# Reading a nanobody interface with a crenarchaeal protein

The target is a crenarchaeal protein from Thermoprotei: MGGKHGKYAYVLRNDGWYVKVRVLKSREENDPARYIVVGPKRKDVPPTYPVLREDDVPEEVKKQLYTV

The binder starts as this nanobody: EVQLVESGGGLVQAGGSLRLFCAASGFTLSHYFVAWLRQAPGKRREWVAYIDFLGNTLYADSVRDRFTISRDNAKNTVSLQMNSLKPEDTAIYFCAADKLIFPDGLDDEGQYAHWGQGTQVTVSS

Predicted starting complex, target first:
Amino acid sequence: MGGKHGKYAYVLRNDGWYVKVRVLKSREENDPARYIVVGPKRKDVPPTYPVLREDDVPEEVKKQLYTV
Amino acid sequence: EVQLVESGGGLVQAGGSLRLFCAASGFTLSHYFVAWLRQAPGKRREWVAYIDFLGNTLYADSVRDRFTISRDNAKNTVSLQMNSLKPEDTAIYFCAADKLIFPDGLDDEGQYAHWGQGTQVTVSS
Repeated sequence: MGGKHGKYAYVLRNDGWYVKVRVLKSREENDPARYIVVGPKRKDVPPTYPVLREDDVPEEVKKQLYTV
Repeated sequence: EVQLVESGGGLVQAGGSLRLFCAASGFTLSHYFVAWLRQAPGKRREWVAYIDFLGNTLYADSVRDRFTISRDNAKNTVSLQMNSLKPEDTAIYFCAADKLIFPDGLDDEGQYAHWGQGTQVTVSS
């Protein structure tokens, strides 16, 4: 379901850590399965990756961001 | 109601400047990636500038060093300052936004959830 066509982004947590996610853009924006948390958390990101705010991902994903 | 509205277009002499504005209503642009795209007569729509929510920017090679995209979160707007305008810059300019835009696909119109209606920029020689 978007495996080889998924793209990577980072989500900036409110505590300042970045968490890598795989985004399956074919899924609906509010579908938690659109975002696959990859981790681990990092303090910096390569400039070629888009960065999302944690408040802009579904709550189920937001909770997963904090398990890494 | 979610809406993007462009303004600031018009007629300008070559070498002149214009500033375009993109105003959002019904949602907060500070949470969105925003791009400016343009479409000249007989050509496909192409991106010219992009800004993410952190303020990082990218520009098409054809406008680099002449155009500046900026964000004003207090006014819920994004602007495009266009300097040293050339007749080749003549186009309809569109503001487009999405919660996620991948920088390697800025020309992919399917990435953008919200579009303005466009504002005409005409640069006379």

The site combines target strands, including Lys7, Leu12, Tyr18, Val23 and Val51 to Arg53, with loop residues Lys25, Asp44 to Pro50 and Asp56. Numbering is sequential along each chain, with no antibody scheme. All structures and binding outcomes here are computed predictions, and none comes from an assay.

Each step edits the best binder so far, called the reference, which is initially the starting design. The edits fall in the nanobody's binding loops, CDR1 to CDR3.

## 1. L100I and F102I

Binder Leu100 touches target Val23, Pro50 and Leu52 and makes a backbone hydrogen bond with Lys25, while binder Phe102 touches target Lys7, Val23, Lys25 and Pro50. What happens when both become isoleucine?

Predicted binding is about the same, and the reference stays. The variant cannot be placed reliably, so contacts offer no explanation.

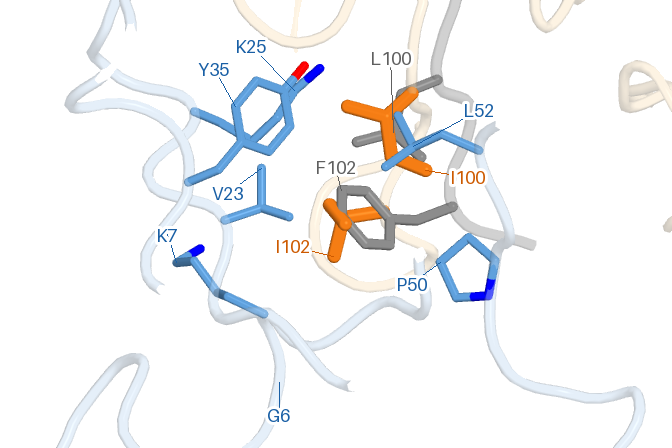
L100I and F102I near target Val23, Pro50 and Leu52, with old side chains gray, new ones orange and target residues blue. In every panel, a dashed line is a polar contact in that particular model; the text counts only contacts that most of the models share.

## 2. K99R and F102T

Binder Lys99 forms a salt bridge with target Glu29. What if it becomes arginine, while threonine replaces the Phe102 ring lying against target Val23 and Pro50?

The pair is predicted to bind worse. Its pose is uncertain, but since arginine keeps the charge, the lost ring is a plausible cause.

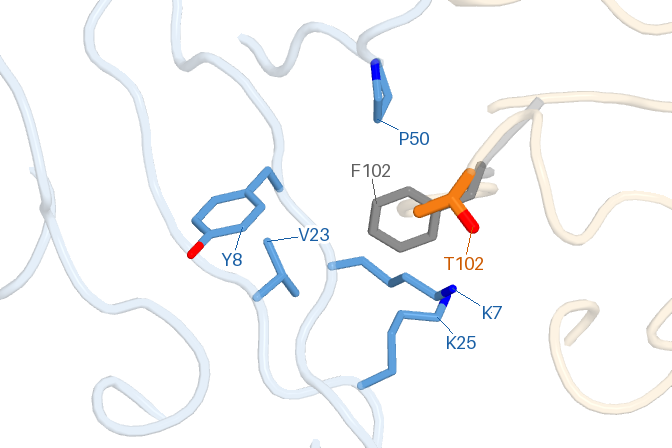
F102T beside target Lys7, Val23 and Pro50.

## 3. H31Y and F102N

Binder His31 hydrogen-bonds to target Arg53 and Asp56. How does tyrosine fare there, with asparagine taking Phe102's place against target Val23 and Pro50?

This variant comes out behind in the prediction, again without a dependable pose. A small polar residue may suit position 102 poorly, though Tyr31 could also contribute.

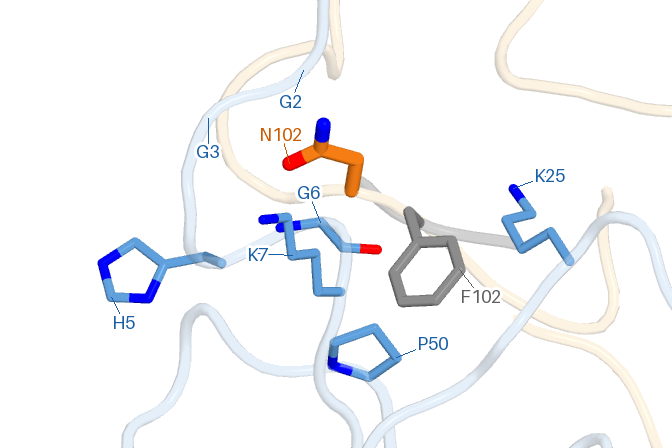
F102N near target Lys7, Lys25 and Pro50.

## 4. H31R and F33H

Suppose binder His31, bonded to target Arg53 and Asp56, becomes arginine, and Phe33, resting on target Pro50, becomes histidine. Which way does the prediction move?

Predicted binding is far stronger, and this becomes the reference. His33 hydrogen-bonds to the backbone of target Val51, while Arg31 lies against target Arg53 despite their like charges. Binder Phe53, Asn56 and Leu58 gain contacts with target Leu12, Pro47 and Thr48, respectively, though some others lapse, including Lys99's packing against target Glu29. The new bond and a resettled CDR2 may explain the gain, but neither edit is tested alone.

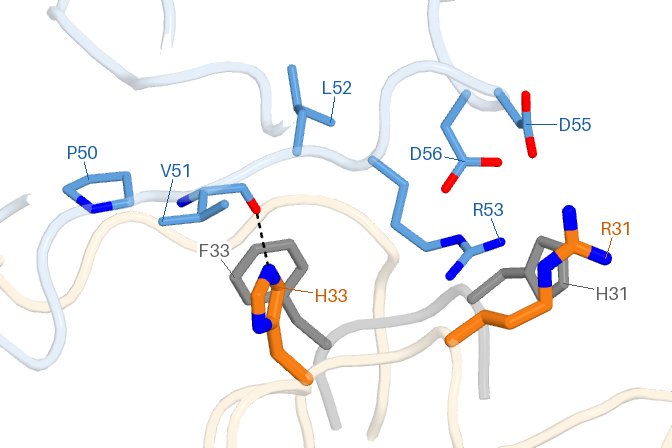
H31R and F33H along target Pro50, Val51 and Arg53.

## 5. F102W and P103L

Binder Phe102 spans target Lys7, Val23, Lys25 and Pro50, and binder Pro103 also meets Pro50. What do the larger tryptophan and leucine bring?

They make a poorer predicted binder. Trp102 additionally reaches target Tyr8 and Ala9, but Leu103 sits on target Thr48, which binder Leu58 releases. Losing proline's restraint on the loop may outweigh the wider contact.

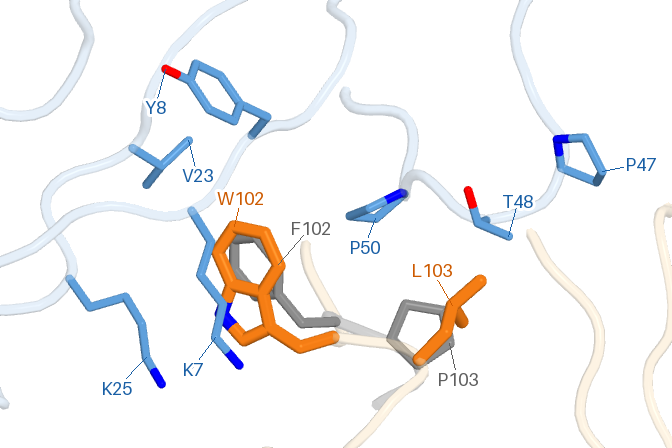
F102W and P103L near target Tyr8, Thr48 and Pro50.

## 6. H33I and D52H

Binder His33 bonds to the target's Val51 backbone, whereas binder Asp52 only grazes target Thr48. What if the first becomes isoleucine and the second histidine?

By the model, the variant is far less likely to bind. Ile33 has no lasting contact, His52 takes over the Val51 bond, and binder Phe53 leaves target Leu12. Supplying that bond from another position apparently does not preserve the fit.

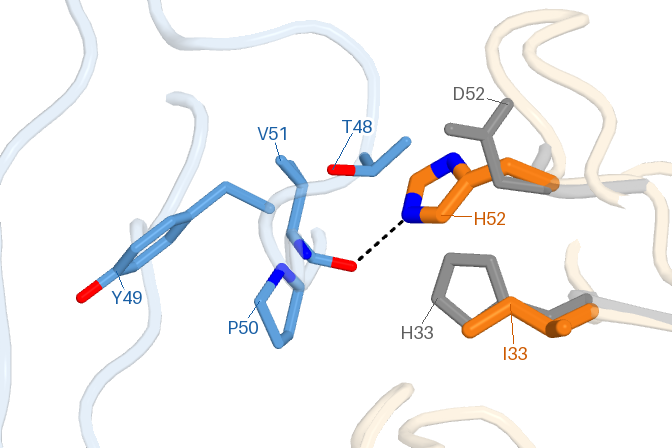
H33I and D52H near target Thr48, Pro50 and Val51.

## 7. R31G and T57I

Binder Arg31 leans on target Arg53, and binder Thr57 brushes target Thr48. What follows from glycine at 31 and isoleucine at 57?

The prediction hardly moves, so the reference stands. Gly31 has only marginal contact with target Arg53 and Asp56, as does Ile57 with Thr48. Arginine seems dispensable here, perhaps because its packing and repulsion roughly cancel.

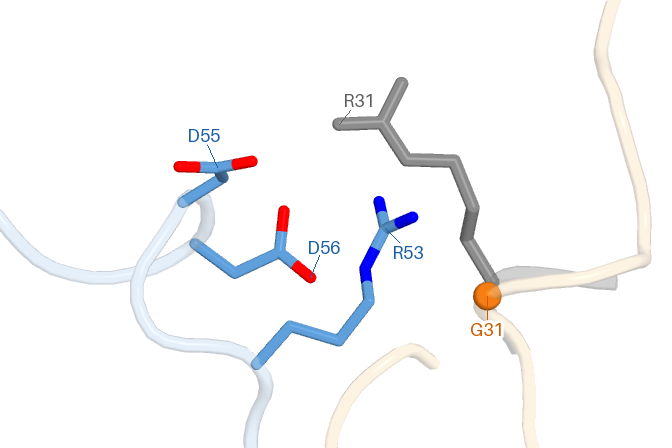
R31G opposite target Arg53 and Asp56.

## 8. D98N and F102W

Binder Asp98 sits near target Glu29, both negative, and Phe102 still covers target Lys7, Val23, Lys25 and Pro50. How do asparagine at 98 and tryptophan at 102 compare?

They come out ahead in the prediction, and both carry forward. Trp102 keeps those contacts and hydrogen-bonds to the backbone of target Tyr8, while neutral Asn98 just skims Glu29. Relieved repulsion, the added bond or both could be responsible.

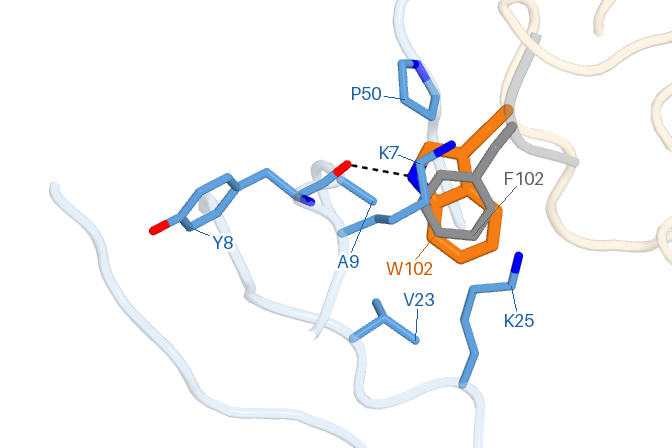
F102W beside target Lys7, Tyr8 and Val23.

## 9. N56R and W102Y

Binder Asn56 rests on target Pro47 and Thr48. What if it becomes arginine, while Trp102, with its broad packing and bond to target Tyr8, becomes tyrosine?

This design is predicted to bind better and is the new reference. Arg56 keeps Pro47 and hydrogen-bonds to the backbone of target Val45. Tyr102 touches only target Lys7 and Pro50, but binder Leu54, Leu58 and Pro103 gain target Leu12, Pro47 and Tyr49, respectively. Arginine's reach and the smaller ring may together seat the loops better.

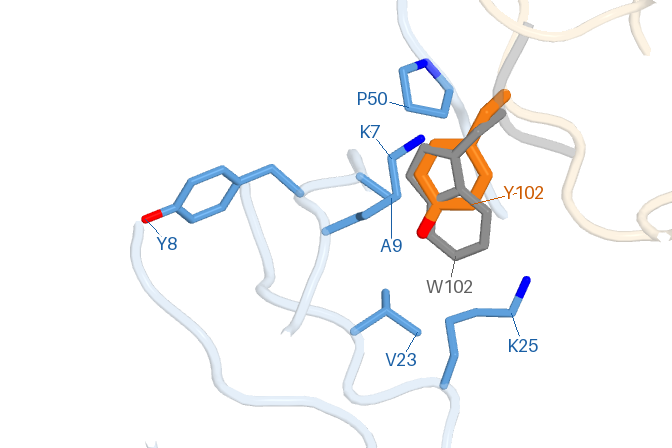
W102Y beside target Lys7, Val23 and Pro50.

## 10. Y102W and P103I

Binder Tyr102 meets target Lys7 and Pro50, and Pro103 lies along target Thr48, Tyr49 and Pro50. What happens when tryptophan returns, followed by isoleucine?

Predicted binding is far weaker. Trp102 adds target Ala9, Val23 and Lys25, yet Ile103 misses Tyr49, binder Leu58 leaves the target loop, and binder Leu100 loses Val23. The extra bulk seems to unseat other parts of the interface.

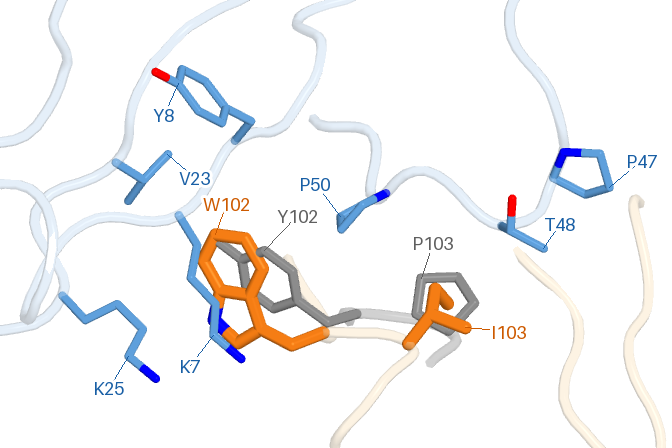
Y102W and P103I near target Val23, Thr48 and Pro50.

## 11. H33R and R56M

Binder His33 and Arg56 bond to the target backbone at Val51 and Val45. Can arginine at 33 and methionine at 56 serve instead?

The result is a much poorer predicted binder, with no trustworthy pose. Methionine's side chain cannot donate a hydrogen bond, and arginine may be too long for position 33, but these explanations remain conjecture.

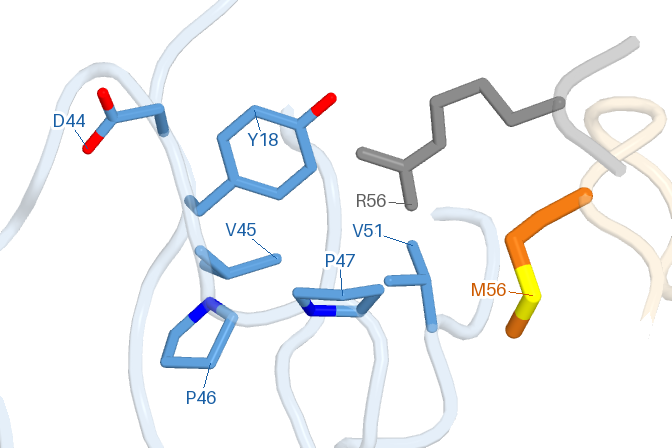
R56M near target Val45, Pro46 and Pro47.

## 12. L100F and Y102M

Binder Leu100 nestles among target Val23, Pro50 and Leu52, and Tyr102 meets target Lys7 and Pro50. What if phenylalanine takes position 100 and methionine 102?

The variant falls far behind in the prediction. Both positions keep their partners, and Phe100 adds target Ala9, so the contacts do not explain the drop.

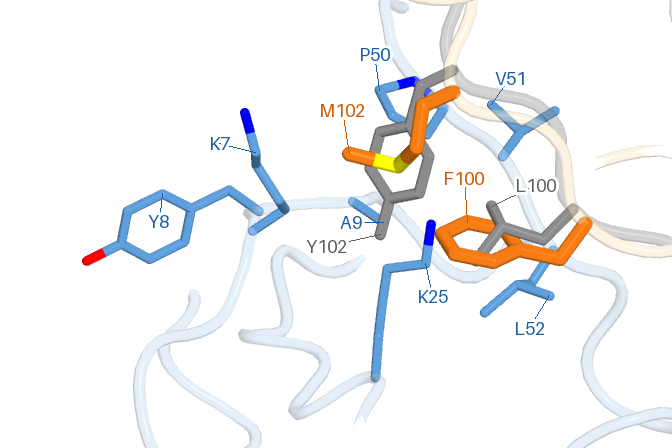
L100F and Y102M near target Lys7, Ala9 and Leu52.

## 13. L58Y and P103F

Binder Leu58 covers target Pro47 and Thr48, while Pro103 covers target Thr48 to Pro50. How does that loop receive tyrosine at 58 and phenylalanine at 103?

The pair is predicted to bind far worse. Tyr58 bonds to the Pro47 backbone, and Phe103 retains only Thr48. Binder Arg56 switches its bond from target Val45 to Tyr49, and binder Phe53 and Leu54 both leave target Leu12. New hydrogen bonds apparently fail to repay the lost nonpolar packing.

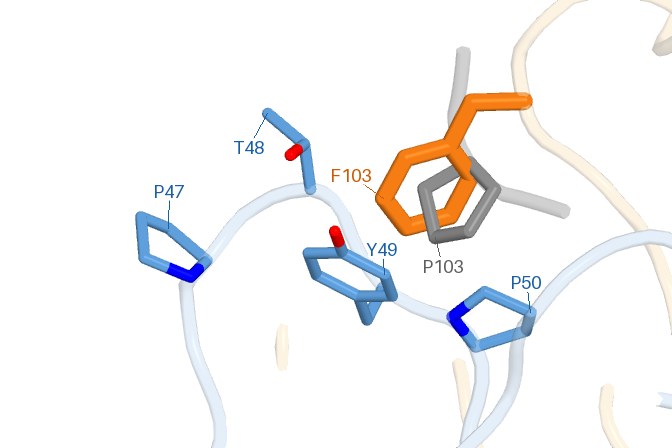
P103F beside target Thr48, Tyr49 and Pro50.

## 14. R31E and L54F

Binder Arg31 lies against the similarly charged target Arg53, and binder Leu54 touches target Leu12 and Tyr18. What comes of glutamate at 31 and phenylalanine at 54?

Binding is much less likely, by the model. Glu31 does form a salt bridge with Arg53, but Phe54 moves to target Val51, binder Leu58 loses its loop contacts, and binder Asp104 loses its salt bridge to target Lys7. These wider losses probably outweigh the improved charge pairing.

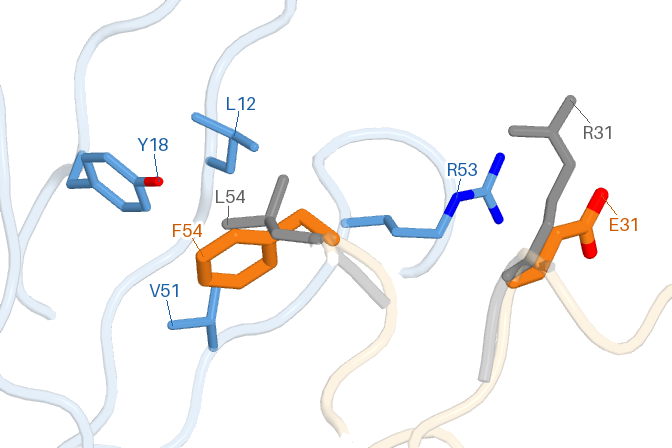
R31E and L54F near target Leu12, Val51 and Arg53.

## 15. L100V and P103L

Binder Leu100 touches target Val23, Pro50 and Leu52, and Pro103 follows target Thr48 to Pro50. What if they become valine and leucine, respectively?

Predicted binding weakens greatly, and no reliable pose emerges. Valine may fall short of the nonpolar patch, while losing proline may loosen CDR3.

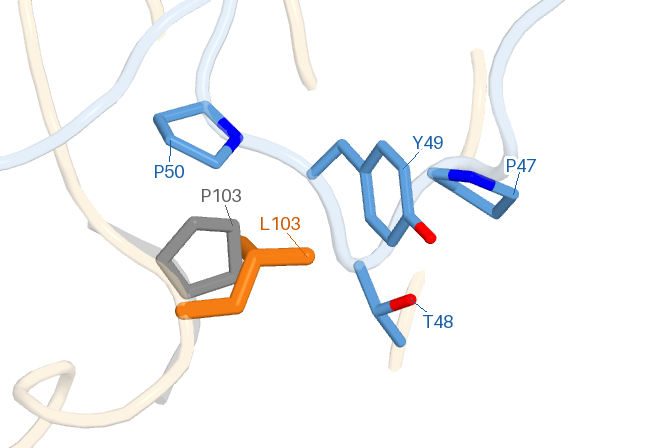
P103L, laid onto the reference's pose, near target Thr48, Tyr49 and Pro50.

## 16. I101L and Y102V

Binder Ile101 only grazes target Pro50, whereas Tyr102 packs against it and target Lys7. How do leucine at 101 and valine at 102 fare?

They make a far poorer predicted binder. Both scarcely reach Pro50, and binder Leu100, Pro103 and Asp104 lose target Val23, Tyr49 and Lys7, respectively. The ring at 102 may help hold its neighbours in place.

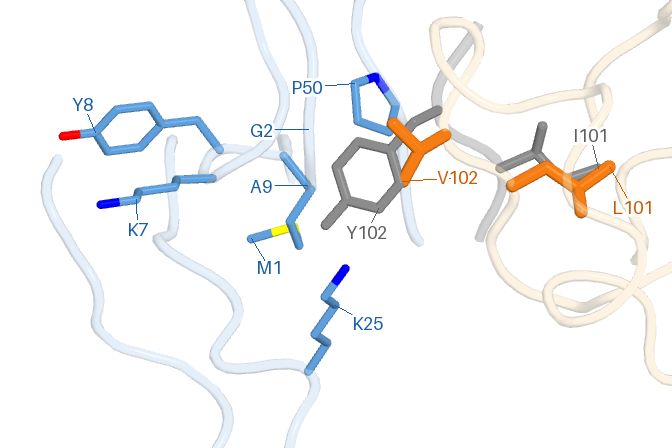
I101L and Y102V near target Lys7 and Pro50.

## 17. Y102W and P103F

With binder Tyr102 on target Lys7 and Pro50, and Pro103 along target Thr48 to Pro50, what would tryptophan followed by phenylalanine do?

This pair comes out behind in the prediction. Trp102 spreads onto target Tyr8, Ala9, Val23 and Lys25, and Phe103 keeps proline's partners, but binder Arg56 trades target Val45 and Pro47 for backbone bonds to Pro46 and Tyr49. The setback is smaller than with Ile103 in step 10, possibly because Phe103 still reaches Tyr49.

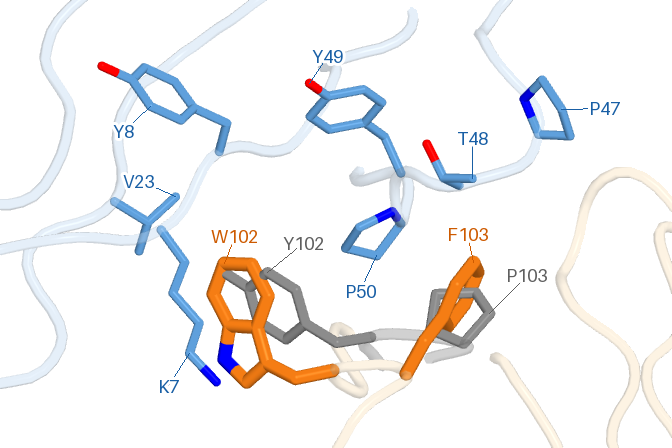
Y102W and P103F near target Tyr8, Tyr49 and Pro50.

## 18. R56V and L58Y

Binder Arg56 bonds to target Val45 and touches Pro47, while Leu58 rests on target Pro47 and Thr48. What happens with valine at 56 and tyrosine at 58?

The variant is predicted to bind much worse. Val56 makes no consistent contact, and Tyr58 merely brushes Thr48. Binder Tyr102 gains a bond to the target's Lys7 backbone and contact with Lys25, seemingly too little to offset CDR2 releasing the target loop.

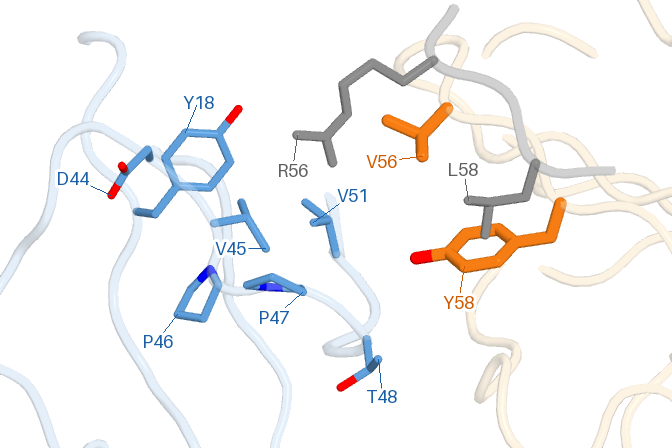
R56V and L58Y near target Val45, Pro47 and Thr48.

## What this target wants from a binder

The best design is the reference from step 9: EVQLVESGGGLVQAGGSLRLFCAASGFTLSRYHVAWLRQAPGKRREWVAYIDFLGRTLYADSVRDRFTISRDNAKNTVSLQMNSLKPEDTAIYFCAANKLIYPDGLDDEGQYAHWGQGTQVTVSS

It carries H31R, F33H, N56R, D98N and F102Y, has a confidently modelled interface, and is predicted to bind far better than the start.

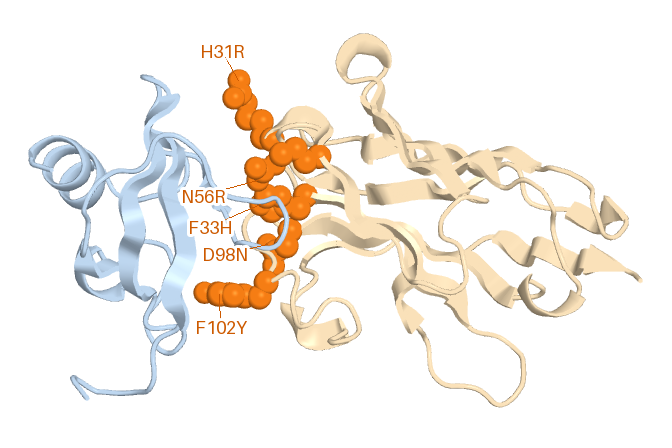
The final complex, with the target pale blue, the binder pale orange and side chains that differ from the start as orange spheres.

Because the edits come in pairs, preferences at single positions are inferences. The predictions favor side chains that donate hydrogen bonds to the target backbone: binder His33 to Val51, and binder Arg56 to Val45. Around these they favor nonpolar packing, with binder Phe53 and Leu54 on target Leu12, Leu58 on target Pro47 and Thr48, and Leu100 among target Val23, Pro50 and Leu52.

Further along CDR3, they favor an aromatic ring at 102, tyrosine in the best design, followed by proline against target Thr48 to Pro50. Binder Lys99 and Asp104 supply salt bridges to target Asp56 and Lys7, and a neutral residue at 98 may ease repulsion from target Glu29. Position 31 appears able to do without a side chain.

The predictions disfavor replacing binder His33, Arg56 or Pro103, removing the ring at 102, and resizing the leucines at 54, 58 and 100. An added bond or broader contact tends not to pay when packing elsewhere is lost.